The target is the bacterial large ribosomal subunit protein uL22.

Target sequence: MDYKALHRFADVGPRKIRLFADLVRGKNVDEALQLLRFYPNRSAKLLLAVIQSAYGNADDRECPDPDALIVSECRVDGAPTFKRIQPRARGTAFQIKRRMSHIHVTLSDPLEETVEAPVTEAPAATAPAPTA

Starting binder sequence: DYKEILLKALREFAKSASKKLQRVISRLMRIVDSFDDEETEDLIIALMVLIELMREGNVSKKELESHVEAVAEMGEEYPDFSEVMEELLKIIKQ

Here is the predicted structure of the unmutated complex.
């Protein structure tokens, strides 16, 4: 089961966000959120929000254990811009770097699973029989 | 204080680093210590993430090179920082 979120035209350049994307890729969703909450910058906050959206989508789709999901895809693309070829300004190079990003997050079931059924819910521990 | 956290992470990373990398880390620590926290917060945070990626070893060499280049670009207005990032990149490429 894959649960996705996409954020288009994020007002942060893709190279900055990719640091965080690589940091959280492959991690448990709860761990990824904890990591991103630690960093106060816009890149971390944006990625956090996208992961939270994917998590919310999993919850809306009635994922049986959303806290077990893994960040299986975290991809950041440069967003297209309709910039004209600008005449060169000489002297000081004033570049308005308004790079934008598309952020793709996928949360998936863990790779190693025979999670088929921790079904016995009312369970004791494995070692059941102490004498009262 | 993210600067102190970064300096601690660099010190820990240096413990397992090669001799060449240790020298780069030492230079980087001195440069970071001179940063104005307010002006360089994004750079400090990017460095923190970069160091964690290097410690984990979960990213490919090519990806790591790309990240070093991105962090170098973020600090390009600091010539000493740019030199250190270039040395780091050379070490990673080897």
């Amino acid at each position: 089961m894959d649960y996705k979120a996409l954020h288009r035209f994020a007002d942060v350049g893709p190279r900055k966000i990719r640091l965080f994307a690589d940091l959280v890729r492959g991690k448990n969703v709860d761990e990824a959120l904890q990591l991103l909450r630690f960093y106060p910058n816009r890149s971390a906050k944006l990625l956090l929000a996208v992961i939270q959206s994917a998590y919310g989508n999993a919850d809306d789709r009635e994922c049986p254990d959303p806290d077990a999901l893994i960040v299986s895809e975290c991809r950041v693309d440069g967003a297209p811009t309709f910039k004209r070829i600008q005449p060169r300004a000489r002297g000081t190079a004033f570049q308005i770097k308004r790079r934008m990003s598309h952020i793709h997050v996928t949360l998936s079931d863990p790779l190693e699973e025979t999670v088929e059924a921790p079904v016995t819910e009312a369970p004791a521990a494995t070692a059941p029989a102490p004498t009262a | 204080d993210y600067k102190e956290i970064l300096l601690k992470a660099l010190r820990e990373f240096a413990k397992s680093a090669s001799k060449k990398l240790q020298r780069v880390i030492s230079r980087l620590m001195r440069i970071v210590d001179s940063f104005d926290d307010e002006e360089t917060e994004d750079l400090i945070i990017a460095l923190m993430v970069l160091i964690e990626l290097m410690r984990e070893g979960n990213v490919s060499k090519k990806e790591l090179e790309s990240h070093v280049e991105a962090v170098a670009e973020m600090g390009e207005e600091y010539p000493d920082f740019s030199e250190v990032m270039e040395e780091l990149l050379k070490i990673i490429k080897q």

All structures described here are computer models of the binder with its target, and every binding outcome is a prediction from them, not a measurement.

In the presence of Leu53Trp+Glu73Arg, predicted binding appears greatly diminished relative to the starting binder, which serves as the reference. In the reference, binder Leu53, on helix 3, rests against target Asp22 and Leu23, while binder Glu73, on helix 4, forms a salt bridge with target Arg15. The mutant cannot be placed reliably. Tryptophan may be too bulky, and arginine may repel Arg15, but their effects cannot be separated. The reference stays.

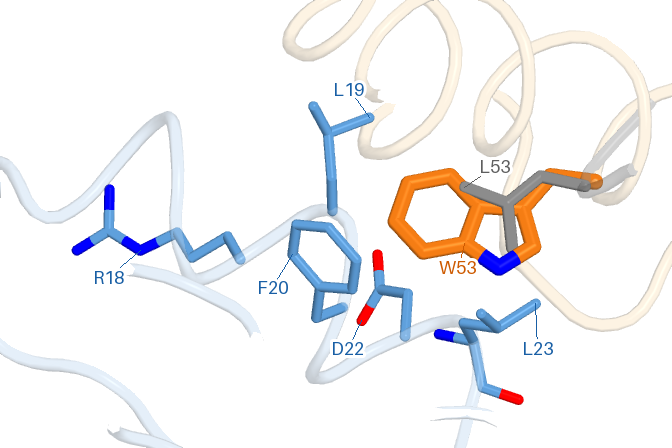
Leu53Trp laid onto the reference pose near target Leu19, Asp22 and Leu23, with the old side chain gray, the new one orange and target residues blue. In every panel, a dashed line is a polar contact in that particular model; the discussion ignores those that don't recur across predictions.

For the Asp42Asn+Leu53Met mutant, we would expect binding to be much weaker than the reference's. Binder Asp42, on helix 3, only grazes target Asn41, and asparagine keeps its shape but removes its charge. Methionine gives binder position 53 a longer, more flexible chain where leucine meets target Asp22 and Leu23. No dependable pose emerges to show why such modest changes cost so much, and neither is kept.

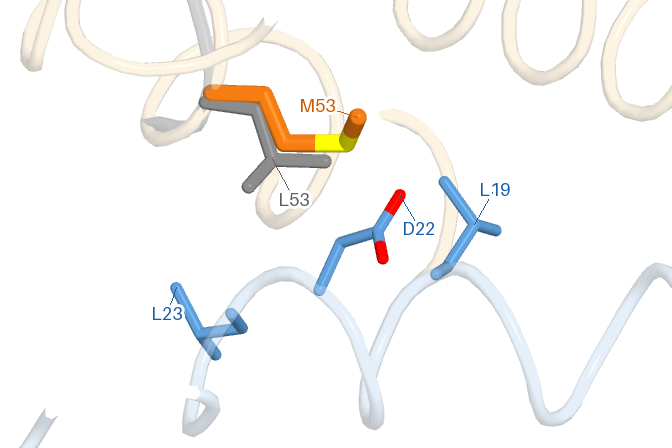
Leu53Met laid onto the reference pose, beside target Leu19, Asp22 and Leu23.

With Glu41Phe+Val49Leu, predicted binding worsens sharply. Binder Phe41 lies against target Pro40 and Asn41, where glutamate merely brushed Pro40. Binder Val49, in the middle of helix 3, sits among target Leu19, Phe20, Leu23 and Tyr39, and leucine loses Leu23. Binder Ile45 and Glu52 also lose touch with target Pro40 and Leu23, respectively. Extra bulk at either substituted site may disturb the seating of the helix. The mutant is set aside.

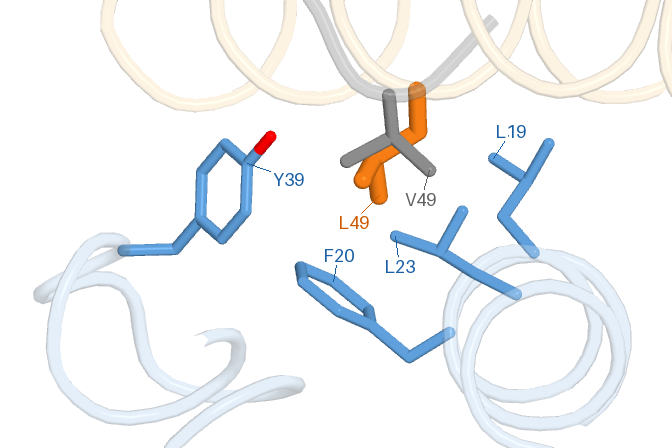
Val49Leu among target Leu19, Phe20, Leu23 and Tyr39.

In the presence of Ala46Asn+Glu63Arg, modelled binding appears enhanced. Binder Glu63, on helix 4, lay close to target Asp22, acid against acid. Arginine rests against Asp22 and forms a salt bridge with it, although it also approaches the positive target Arg25. Binder Asn46 makes fuller contact with target Leu19 than alanine did, while the backbone of binder Ser66 loses its hydrogen bond to target Arg15. Turning repulsion into attraction is a plausible source of the gain, though Asn46 may contribute. This mutant becomes the reference.

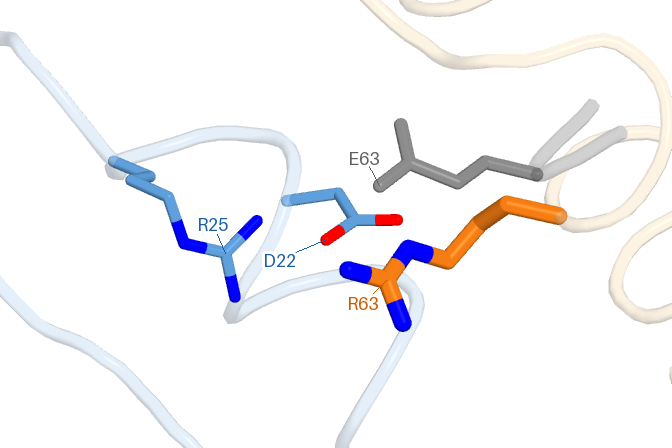
Glu63Arg with target Asp22 and Arg25.

For the Ile45Thr+Leu50Ile mutant, we would expect binding to be on par with the reference's. Binder Ile45, on helix 3, lies against target Tyr39, Pro40 and Asn41. Threonine keeps Tyr39 and Pro40 and hydrogen bonds to Asn41, perhaps offsetting its smaller nonpolar surface. Binder position 50 only skims target Leu19 with either side chain. Elsewhere, binder Glu41 gains contact with target Pro40, and binder Met74 leaves target Lys16. The reference is retained.

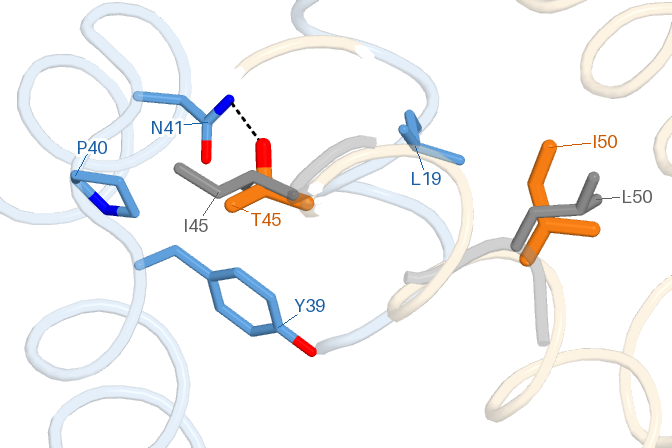
Ile45Thr and Leu50Ile near target Leu19, Tyr39, Pro40 and Asn41, with the old binder laid onto the new pose.

With Met48Ile+Leu53Ile, predicted binding holds. Binder Met48 spans target Phe38 and Tyr39, whereas the shorter isoleucine reaches only Tyr39. Binder Ile53 meets target Leu19, Asp22 and Leu23, as leucine does in this reference. Binder Leu50 gains contact with Leu19, and binder Glu52 loses Leu23. Both substitutions preserve an aliphatic surface, which may explain the tolerance, but neither is carried forward.

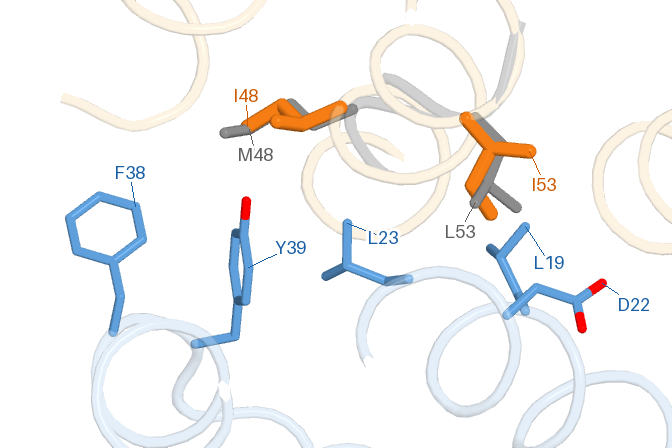
Leu53Ile and Met48Ile against target Leu19, Asp22, Leu23, Phe38 and Tyr39.

In the presence of Tyr2Arg+Leu53Thr, predicted binding appears greatly diminished. Binder Tyr2, on helix 1, lies against target Phe38 and Pro40 and hydrogen bonds to the Phe38 backbone. Arginine keeps only Pro40. The small, polar threonine at binder position 53 loses target Asp22 and scarcely reaches Leu19 and Leu23. Contact thins in separate parts of the interface, so either loss could be responsible. The reference stands.

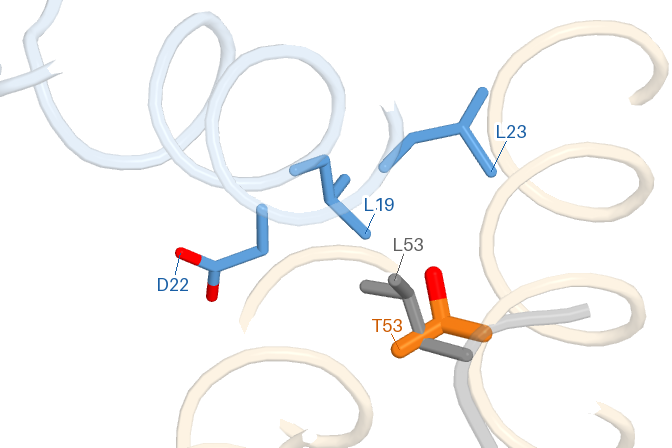
Leu53Thr beside target Leu19, Asp22 and Leu23.

For the Tyr2Phe+Leu53Gln mutant, we would expect binding to be far weaker than the reference's. Binder Phe2 lacks tyrosine's hydroxyl and loses both the hydrogen bond and the packing with target Phe38, retaining Pro40. Binder Gln53 exchanges leucine's packing for a hydrogen bond to the backbone of target Leu19, and binder Glu52 loses target Leu23. The new bond apparently cannot make up for the combined losses, and both substitutions are dropped.

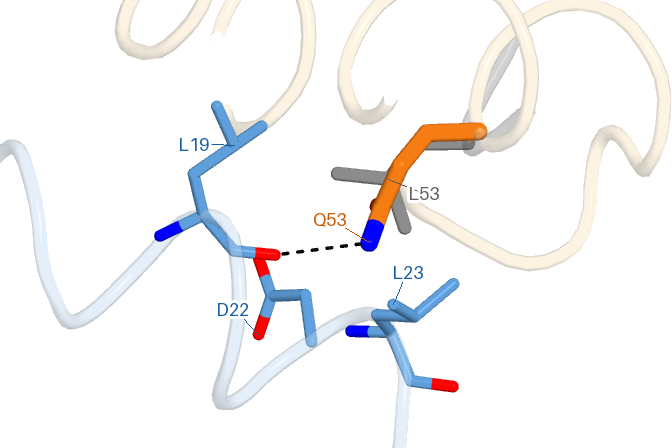
Leu53Gln beside target Leu19, Asp22 and Leu23.

With Glu73Lys+Met74Arg, predicted binding worsens. Binder Lys73 gives up glutamate's salt bridge to target Arg15 and finds no lasting partner. Binder Arg74 lies along target Lys16, as methionine did, but brings like charges together. This part of helix 4 faces a basic patch, so added positive charge probably suits it poorly. The reference is unchanged.

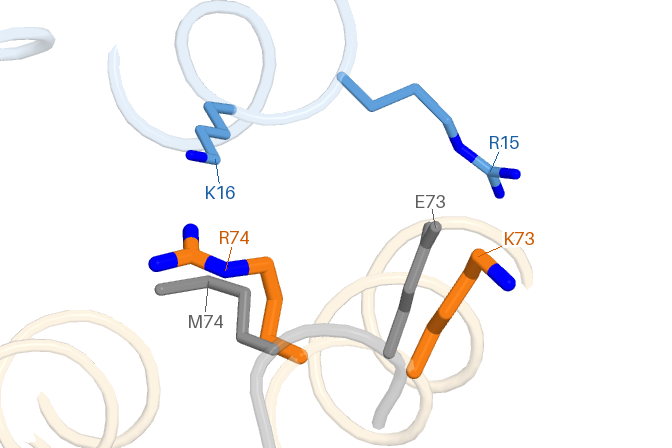
Met74Arg and Glu73Lys opposite target Arg15 and Lys16.

In the presence of Ile45Leu+Glu73Asp, modelled binding appears enhanced. Binder Leu45 meets target Tyr39, Pro40 and Asn41, just as isoleucine did, and binder Asp73 preserves the salt bridge with target Arg15. Leucine's different branching might fit the target loop better, or the shorter acid might hold its partner with less freedom, but the unchanged contacts do not explain the gain. This mutant becomes the reference, carrying Asn46 and Arg63 with it.

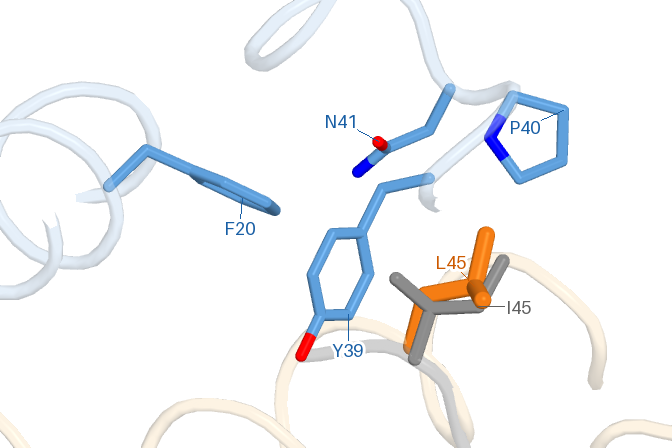
Ile45Leu near target Phe20, Tyr39, Pro40 and Asn41.

For the Leu45Ser+Val49Asn mutant, we would expect binding to be much weaker than the reference's. Binder Leu45 and Val49, a helical turn apart, together cover the target's Tyr39 to Asn41 loop and its Leu19, Phe20 and Leu23. With serine and asparagine there, the model finds no convincing arrangement. Making both sites polar probably removes too much of the hydrophobic center, and the mutant is discarded.

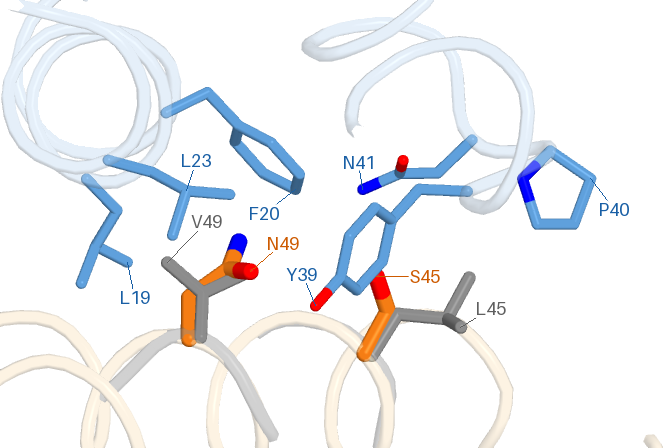
Val49Asn and Leu45Ser laid onto the reference pose, facing target Leu19, Phe20, Leu23, Tyr39, Pro40 and Asn41.

With Arg63Lys+His67Val, predicted binding falls steeply. In the reference, both helix 4 residues engage target Asp22, Arg63 through a salt bridge and His67 through a hydrogen bond, and His67 also lies against target Arg18 and Leu19. Lysine keeps the charge but not arginine's broad, flat tip, and valine's side chain cannot hydrogen bond. The mutant's placement is uncertain, so a weakened hold on Asp22 is only an inference. The reference stays.

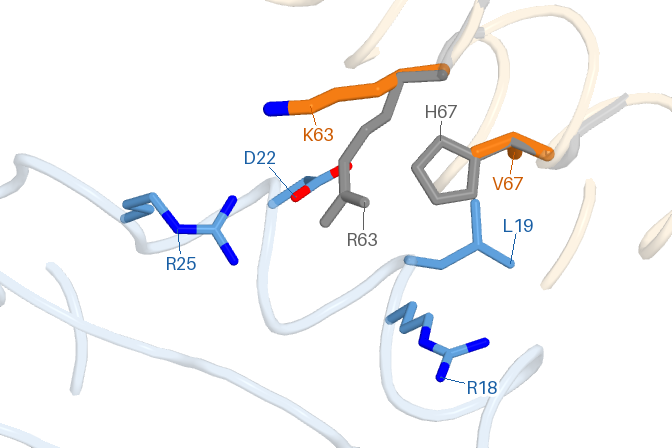
Arg63Lys and His67Val laid onto the reference pose, near target Arg18, Leu19, Asp22 and Arg25.

In the presence of Asp42Val+Leu45Met, predicted binding appears diminished. In this reference, binder Asp42 forms a salt bridge with target Lys16 and a hydrogen bond with target Asn41, and valine makes neither. Binder Met45 keeps leucine's partners. Binder Asn46 gains a hydrogen bond to Asn41 and binder Val71 meets target Leu19, while binder Arg63 loses its packing against target Asp22. Removing the acid is a plausible cause, though it is not isolated. Neither substitution is kept.

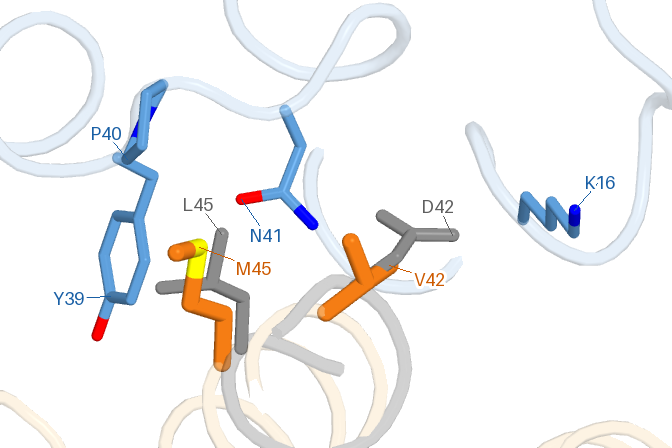
Leu45Met and Asp42Val near target Lys16, Tyr39, Pro40 and Asn41.

For the His67Leu+Asp73Glu mutant, we would expect binding to be far weaker than the reference's. Binder Leu67 touches target Leu19 and Asp22 but loses Arg18 and histidine's hydrogen bond to Asp22. Binder Val71 gains Leu19, while binder Val59 leaves Asp22 and binder Tyr2 loses its hydrogen bond to target Phe38. Binder Glu73 still pairs with target Arg15, as in earlier references, so suspicion falls mainly on the loss of histidine. The reference is retained.

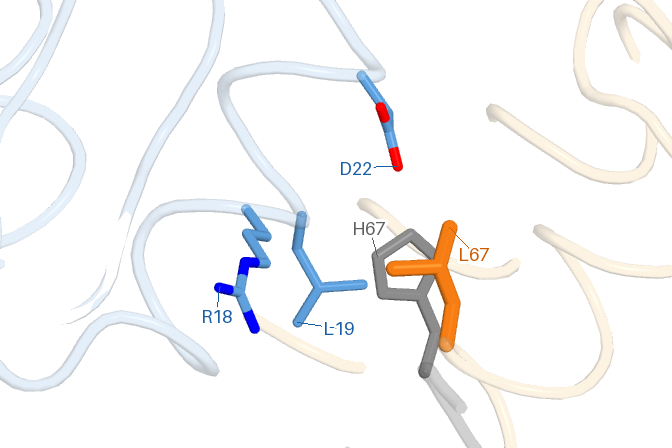
His67Leu beside target Arg18, Leu19 and Asp22.

With Leu53Ile+Met74Asp, predicted binding worsens. Binder Ile53 now touches target Leu19 in place of leucine's Asp22 and Leu23. Binder Asp74 replaces methionine's packing against target Lys16 with a salt bridge, while binder Asn46 and Val71 gain contacts with target Asn41 and Leu19, respectively. Isoleucine was tolerated earlier, when it kept Asp22 and Leu23, so its shifted position or the loss of methionine may outweigh the new charge pair. The mutant is set aside.

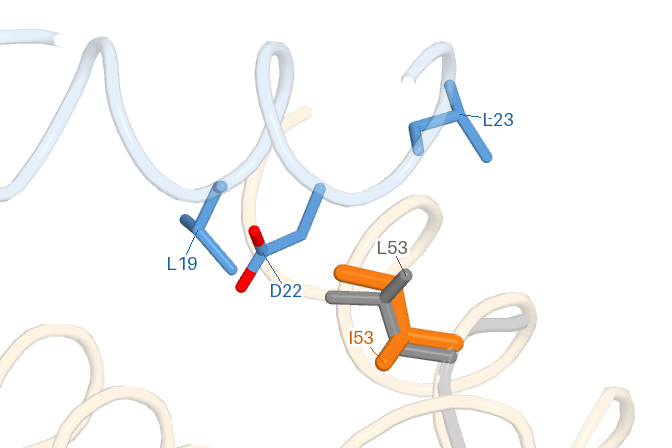
Leu53Ile beside target Leu19, Asp22 and Leu23.

In the presence of Glu56Ala+His67Asp, modelled binding appears diminished. Alanine removes the salt bridge between binder Glu56, on helix 3, and target Lys27. Binder Asp67 keeps target Leu19 but loses Arg18 and sets a negative charge beside Asp22, where histidine made a hydrogen bond. Binder Val59 also leaves Asp22, while binder Val71 gains Leu19. Both substitutions plausibly worsen the charge match, and the reference stands.

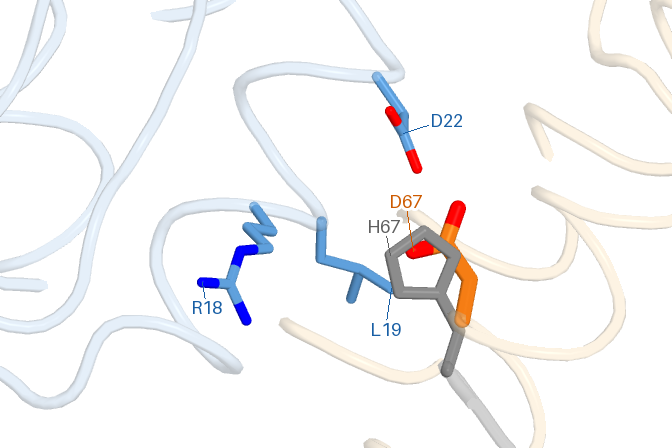
His67Asp beside target Arg18, Leu19 and Asp22.

For the Tyr2Asn+Leu50Tyr mutant, we would expect binding to be much weaker than the reference's. Asparagine removes the ring that binder Tyr2 lays against target Phe38 and Pro40, and is probably too short to reproduce its hydrogen bond. Tyrosine adds bulk at binder position 50, where leucine only grazes target Leu19. No trustworthy pose is available to distinguish lost contact from crowding, and neither substitution is adopted.

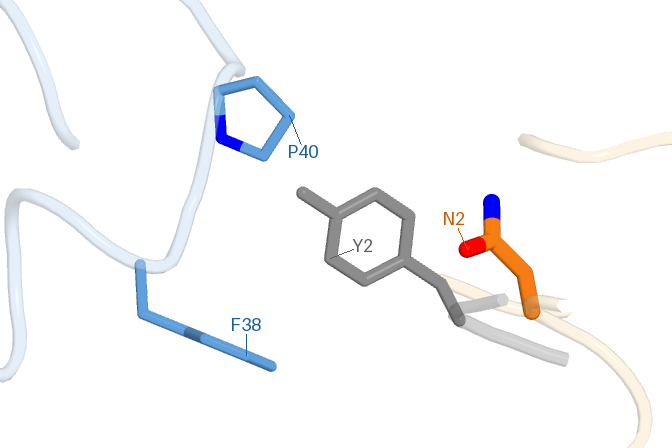
Tyr2Asn laid onto the reference pose, near target Phe38 and Pro40.

The best design overall is Ile45Leu+Ala46Asn+Glu63Arg+Glu73Asp. Its interface is modelled with confidence, and it is predicted to bind far better than the starting binder.

Final binder sequence: DYKEILLKALREFAKSASKKLQRVISRLMRIVDSFDDEETEDLILNLMVLIELMREGNVSKKRLESHVEAVADMGEEYPDFSEVMEELLKIIKQ

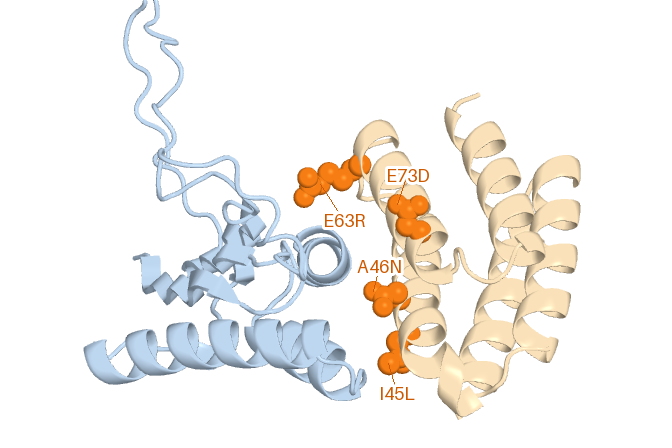
The whole final complex, with the target pale blue, the binder pale orange and side chains that differ from the start as orange spheres.

Against this target, the predictions favor a closely fitted hydrophobic center, although paired substitutions leave individual contributions uncertain. On binder helix 3, compact Val49 sits among target Leu19, Phe20, Leu23 and Tyr39, with Asn46 beside Leu19 and Met48 across Phe38 and Tyr39. Position 45 favors leucine against the Tyr39 to Asn41 loop, with isoleucine and threonine also workable. Position 53 favors leucine against target Asp22 and Leu23; isoleucine is sometimes tolerated, while mutants with larger, longer or polar residues there fare badly. Binder position 2 favors tyrosine, which offers both a ring and a hydroxyl to target Phe38.

Around this center, the predictions favor matched charges and hydrogen bonds: binder Arg63 and His67 at target Asp22, and the binder acids Asp42, Glu56 and Asp73 opposite target Lys16, Lys27 and Arg15, respectively. Neutral methionine is preferred at binder position 74. The models argue against acids beside target Asp22, bases facing target Arg15 and Lys16, replacing binder Tyr2 or His67, and trading extensive nonpolar contact for an extra polar bond.